# Fitting an antibody to a DjlA N-terminal domain

This site posed a mixed chemical problem. Its helices displayed greasy leucines and a phenylalanine among acidic side chains, while its loops offered histidines and backbone groups for hydrogen bonding. A binder had to cover the nonpolar surface without stranding its polar neighbours.

The target was a bacterial co-chaperone DjlA N-terminal domain-containing protein: MAFKLTLEEALKEALQDDHKVSKYEAKVIRELIMADGKVSEQEKAFLEKALHSNHFDDEAFELLSGVLLRSHLKD

The starting design was an antibody Fv: VH: EVQLVQSGAEVKKPGASVKVSCKASGYNITYSILYWVRQAPGQGLEWIGEILTVLSKTNFNEKFKSRATLTVDTSTSTAYLELSSLRSEDTAVYYCARIHGLSYWGQGTLVTVSS VL: DIQMTQSPSSLSASVGDRVTITCKASQNIDNYLAWFQQKPGKAPKGLIYSASNLESGVPSRFSGSGSGTDFTLTISSLQPEDFATYYCQQSGSLSWTFGQGTKVEIK

Numbering is sequential along each chain, rather than by an antibody convention. All structures and effects on binding were computed from predicted interfaces, and none was measured.

## Aspartate in place of light-chain Asn53

This CDR-L2 replacement was predicted to leave binding about unchanged. Asparagine had hydrogen-bonded to the backbone of target Asp18. Aspartate bonded to target His19 instead and still lay against both residues, apparently an even exchange. The starting design remained the running best.

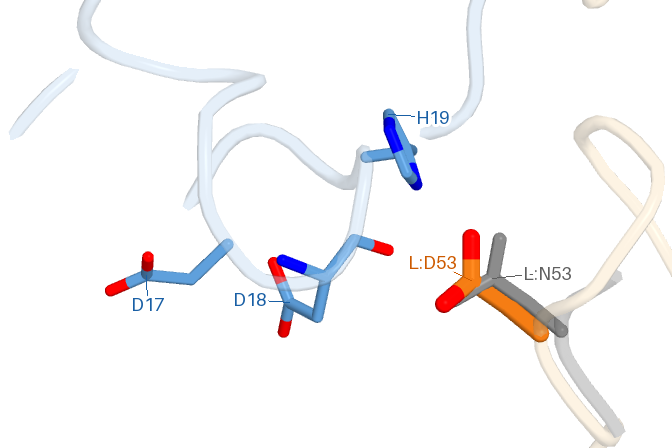
Aspartate in place of light-chain Asn53 beside target Asp17, Asp18 and His19, with the old side chain gray, the new one orange and target residues blue. The close-ups each come from a single predicted structure, whose polar contacts are dashed; the text follows the consensus of the predictions, so the two can differ.

## Glutamine in place of light-chain Asn31

The predicted effect was neutral, and asparagine stayed. The longer amide in CDR-L1 rested against target His19 instead of hydrogen-bonding to it, suggesting that this bond contributed little.

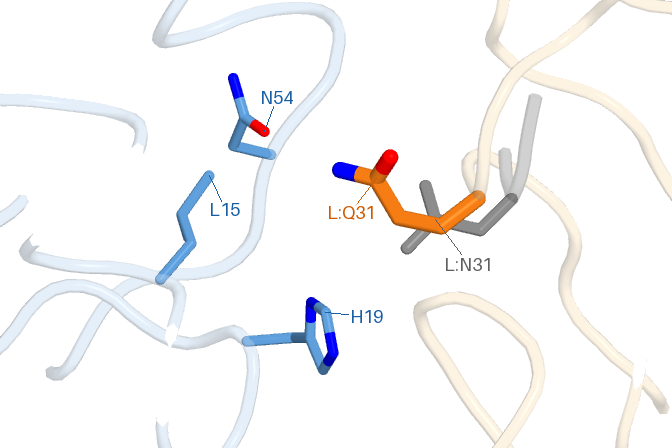
Glutamine in place of light-chain Asn31, near target Leu15, His19 and Asn54.

## Tyrosine in place of heavy-chain His100

This variant was expected to reduce affinity and was dropped. In CDR-H3, histidine had packed against target Phe61 and formed a backbone-to-backbone hydrogen bond with target Phe56. The variant could not be positioned reliably, so a poor fit of the larger ring was only a possible explanation.

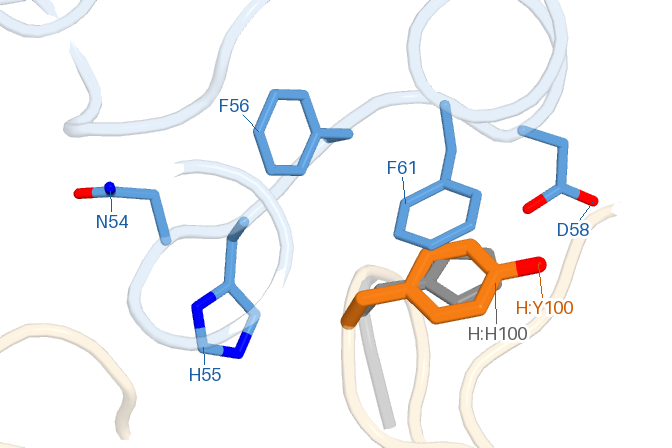
Tyrosine in place of heavy-chain His100, with target Asn54, His55, Phe56, Asp58 and Phe61.

## Phenylalanine in place of light-chain Tyr49

Little change in affinity was expected, and tyrosine was retained. Removing this framework residue's hydroxyl cost a hydrogen bond to the backbone of target Asp18, but the ring still met target His19 and His55. The hydroxyl therefore seemed dispensable.

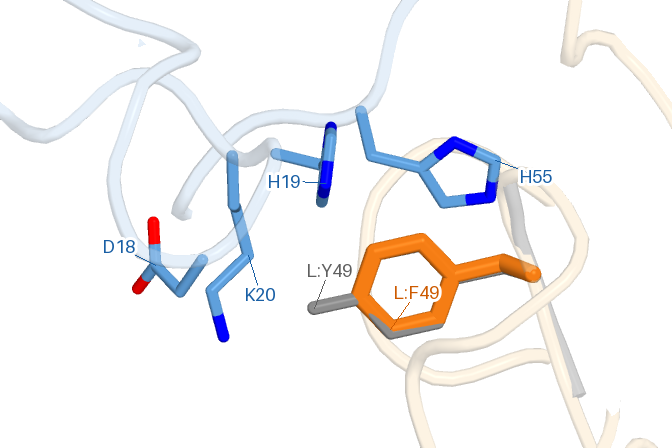
Phenylalanine in place of light-chain Tyr49, with target Asp18, His19, Lys20 and His55.

## Asparagine in place of light-chain Ser91

This CDR-L3 replacement was predicted to improve binding, making it the running best. Serine had only grazed target His52 and Ser53, whereas asparagine hydrogen-bonded to target Ser53 through its own backbone. The new side chain may have helped settle the loop into a bonding position.

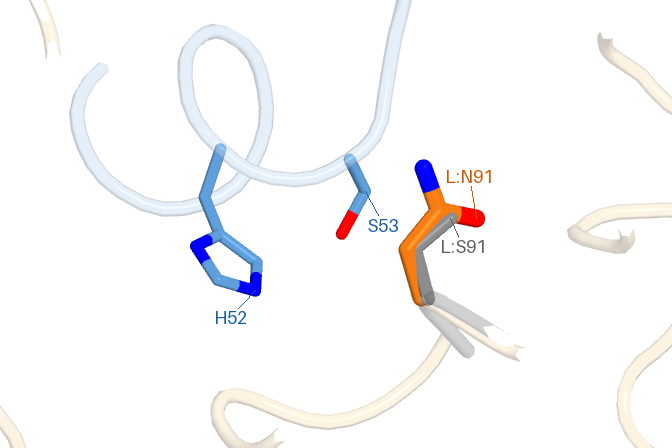
Asparagine in place of light-chain Ser91, beside target His52 and Ser53.

## Tryptophan in place of heavy-chain Tyr35, histidine in place of heavy-chain Arg98, aspartate in place of light-chain Tyr49

The predicted effect was strongly negative, and all three were discarded. Previously, Tyr35 had brushed target His52, Arg98 had formed a salt bridge with target Asp58, and Tyr49 had engaged target Asp18, His19 and His55. No dependable arrangement emerged for the variant. Added bulk, lost positive charge and a missing ring were all plausible causes.

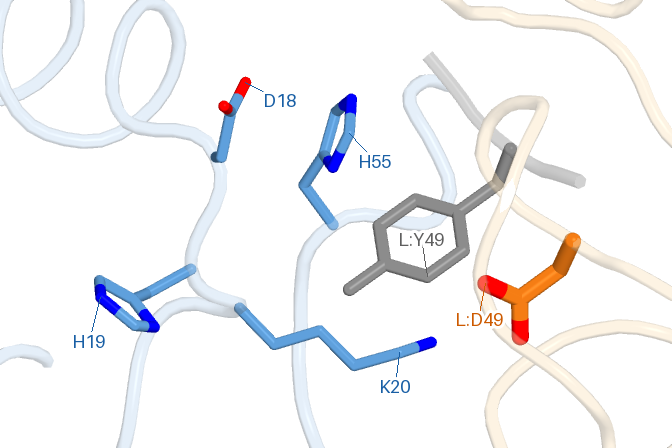
Aspartate in place of light-chain Tyr49, with target Asp18, His19, Lys20 and His55.

## Threonine in place of heavy-chain Gly101, serine in place of light-chain Asn53, leucine in place of light-chain Asn91

This combination was predicted to impair binding and was not kept. Threonine reached target Lys20, His55 and Phe56, much more than glycine had, and the backbone bond to Phe56 shifted to it from heavy-chain His100. Serine kept the bond to target Asp18 but lost target His19. Leucine gave up the bond to target Ser53 and leaned on target His55, while light-chain Tyr49 lost its hold on Asp18 and His19. The new packing perhaps failed to repay these disruptions, but no single replacement could be blamed.

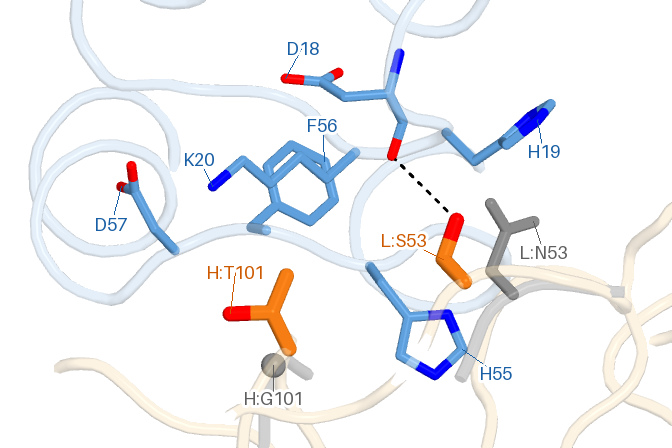
Threonine in place of heavy-chain Gly101 and serine in place of light-chain Asn53, with target Asp18, His19, Lys20, His55, Phe56 and Asp57.

## Isoleucine in place of heavy-chain Leu55

Expected to enhance affinity, this CDR-H2 variant became the running best. Both isomers packed against target Glu48, Leu68 and His72, so the contacts did not explain the gain. Isoleucine's branching nearer the backbone might have steadied the fit.

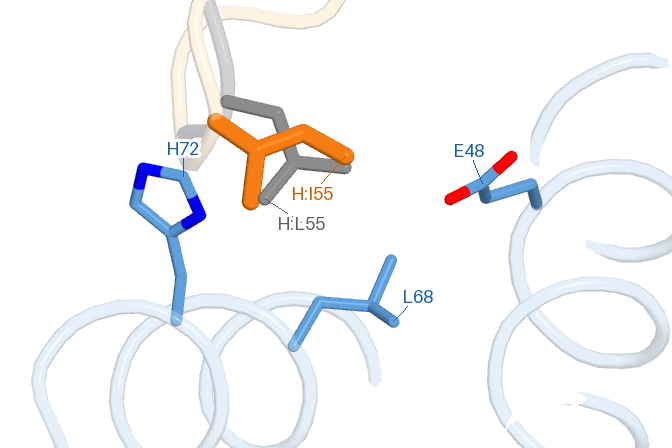
Isoleucine in place of heavy-chain Leu55, beside target Glu48, Leu68 and His72.

## Histidine in place of heavy-chain Tyr35, leucine in place of heavy-chain Ile99, serine in place of light-chain Asn53

The predicted effect was positive, and all three entered the running best. Histidine made no lasting target contact where tyrosine had made a faint one. Leucine's backbone hydrogen-bonded to target His55, which isoleucine had scarcely reached. Serine kept the bond to the backbone of target Asp18 and bonded to target His19, and light-chain Asn91 gained a bond to the backbone of target Ser53. This richer network plausibly helped, but credit belonged to the group, especially as the same serine had appeared in an unfavourable variant.

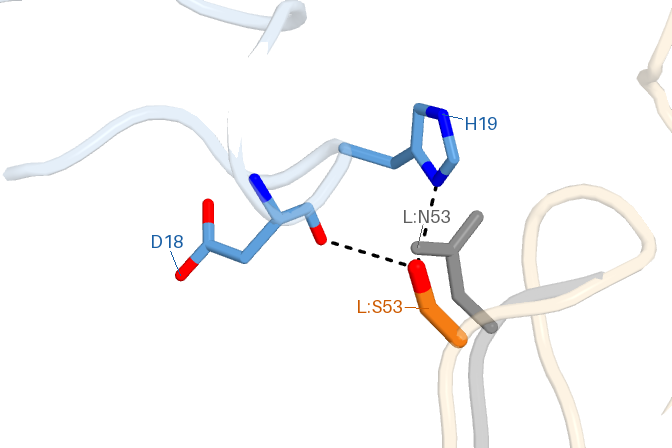
Serine in place of light-chain Asn53, beside target Asp18 and His19.

## Isoleucine in place of light-chain Leu94

Binding was predicted to stay much the same, so leucine remained. Either side chain merely skimmed target His52 from CDR-L3, probably leaving little for a change of shape to affect.

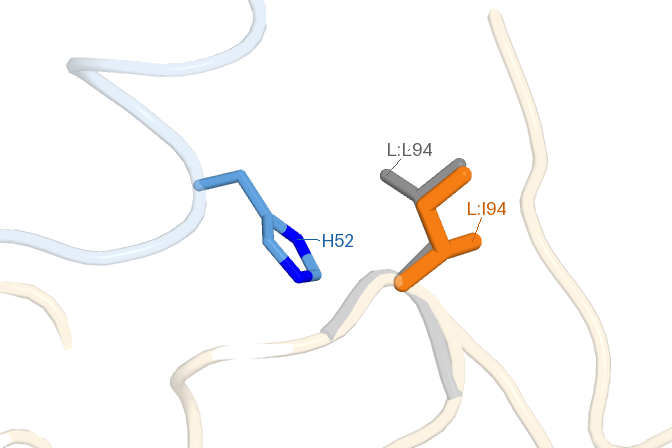
Isoleucine in place of light-chain Leu94, near target His52.

## Asparagine in place of heavy-chain Ser32, histidine in place of heavy-chain Arg98, serine in place of light-chain Leu94

Together these were expected to reduce affinity, and none was adopted. Positions 32 and 94 stayed marginal, near target Phe61 and His52 respectively. Histidine, shorter than arginine and mostly uncharged, lost the salt bridge to target Asp58. That loss was a likely cause, though it was not isolated. Light-chain Asn91 also lost a bond, while heavy-chain His100 gained contacts with target Leu51 and His52.

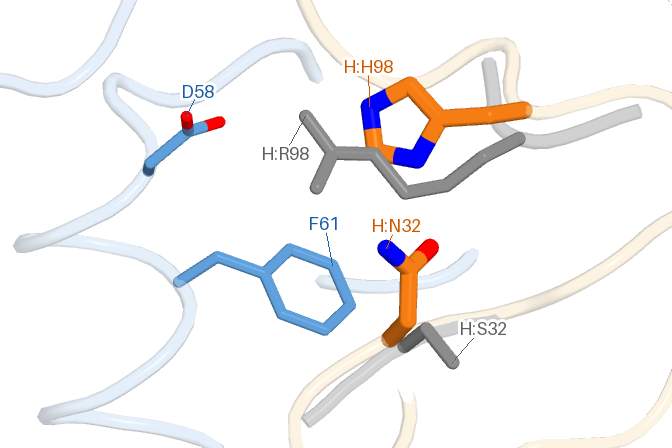
Histidine in place of heavy-chain Arg98 and asparagine in place of heavy-chain Ser32, with target Asp58 and Phe61.

## Arginine in place of heavy-chain Tyr31

This CDR-H1 replacement was predicted to impair binding and was set aside. Tyrosine had spanned target Glu62 and Leu69. Arginine touched Glu62 and bonded to its backbone, but formed no salt bridge and lost Leu69. Heavy-chain Ile55 also slipped off target Glu48 and Leu68. Nonpolar coverage seemed more useful here than opposite charge.

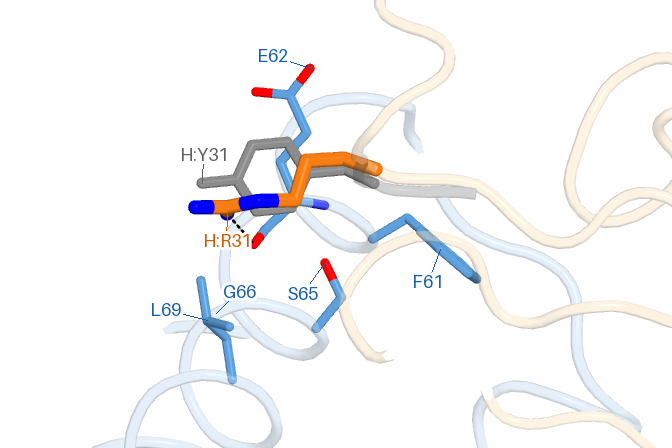
Arginine in place of heavy-chain Tyr31, with target Phe61, Glu62, Ser65, Gly66 and Leu69.

## Tyrosine in place of heavy-chain Ser32

The predicted effect was negligible, and serine stayed. Where serine had hardly met target Phe61, tyrosine packed against target Asp58, Phe61 and Glu62 and hydrogen-bonded to both acidic residues. The contacts left the outcome unexplained, although stripping water from carboxylates can offset new bonds.

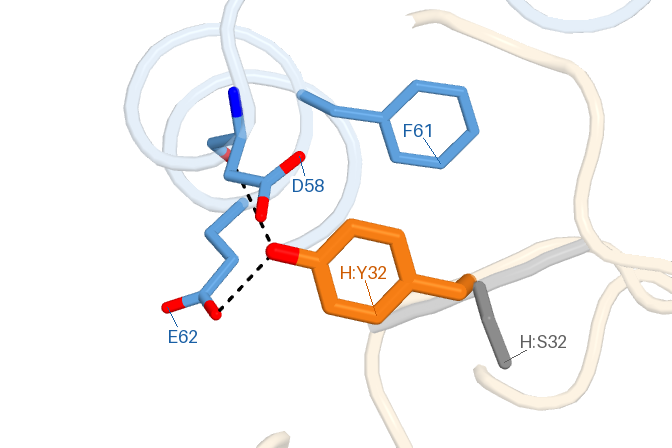
Tyrosine in place of heavy-chain Ser32, beside target Asp58, Phe61 and Glu62.

## Isoleucine in place of light-chain Tyr32

This CDR-L1 variant was expected to reduce affinity sharply and was rejected. Tyrosine had rested on target Ser53, which isoleucine only brushed. Elsewhere, heavy-chain Leu99 and light-chain Tyr49 lost their hydrogen bonds, and heavy-chain Tyr31 left target Leu69. The ring may thus have helped seat both chains.

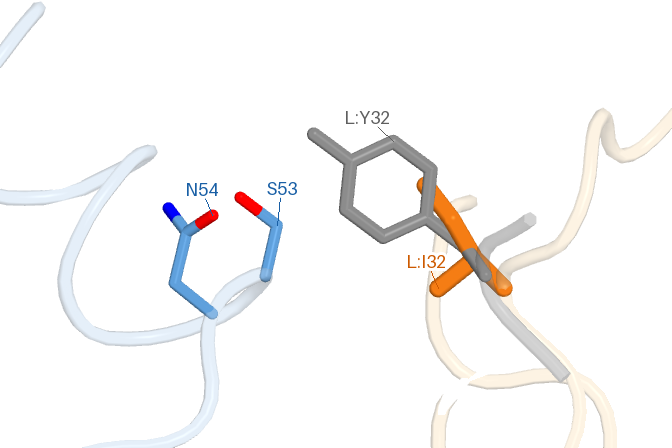
Isoleucine in place of light-chain Tyr32, near target Ser53 and Asn54.

## Aspartate in place of light-chain Ser50

The predicted effect was negative, so serine was kept. Both residues touched target His19, but with aspartate, light-chain Ser53 lost its bonds to target Asp18 and His19. A larger, negative group near Asp18 may have disturbed this corner of CDR-L2.

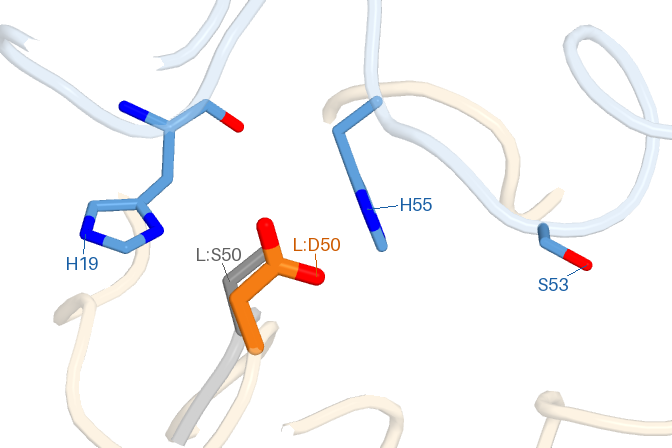
Aspartate in place of light-chain Ser50, with target His19, Ser53 and His55.

## The final design and what the target favoured

The overall best carried heavy-chain His35, Ile55 and Leu99 with light-chain Ser53 and Asn91: VH: EVQLVQSGAEVKKPGASVKVSCKASGYNITYSILHWVRQAPGQGLEWIGEILTVISKTNFNEKFKSRATLTVDTSTSTAYLELSSLRSEDTAVYYCARLHGLSYWGQGTLVTVSS VL: DIQMTQSPSSLSASVGDRVTITCKASQNIDNYLAWFQQKPGKAPKGLIYSASSLESGVPSRFSGSGSGTDFTLTISSLQPEDFATYYCQQNGSLSWTFGQGTKVEIK

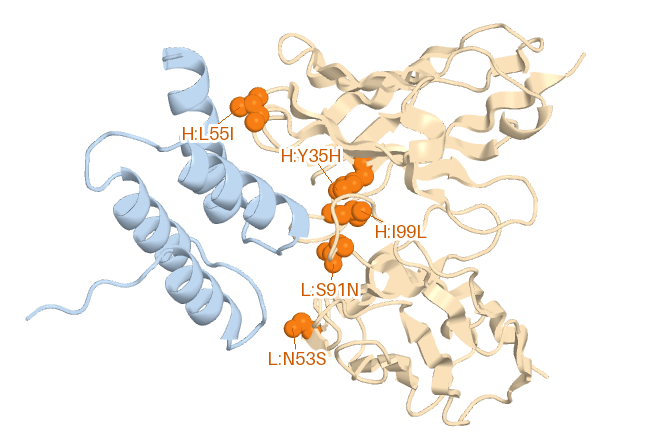
The whole final complex, with the target pale blue, the binder pale orange and side chains that differ from the start as orange spheres.

This design was predicted to bind far better than the start, with a confidently modelled interface.

Along the target's helices, the predictions favoured nonpolar coverage from heavy-chain Tyr31, Ile33, Val54 and Ile55, with His100 against target Phe61. Heavy-chain Lys57 and Arg98 supplied positive partners for target Glu48 and Asp58, while heavy-chain Glu50 and light-chain Trp96 hydrogen-bonded to target His52. Several of these positions were never varied.

Around the target's loops, the predictions favoured tyrosine at light-chain 32, tolerated either ring tried at light-chain 49, and retained compact, neutral polar residues at light-chain 50, 53 and 91. Backbone hydrogen bonds from heavy-chain Leu99 and His100 held target His55 and Phe56.

The predictions argued against isoleucine at light-chain 32, aspartate at light-chain 50, arginine at heavy-chain 31, tyrosine at heavy-chain 100 and, less certainly, giving up heavy-chain Arg98. Extra contacts alone did not ensure better predicted binding.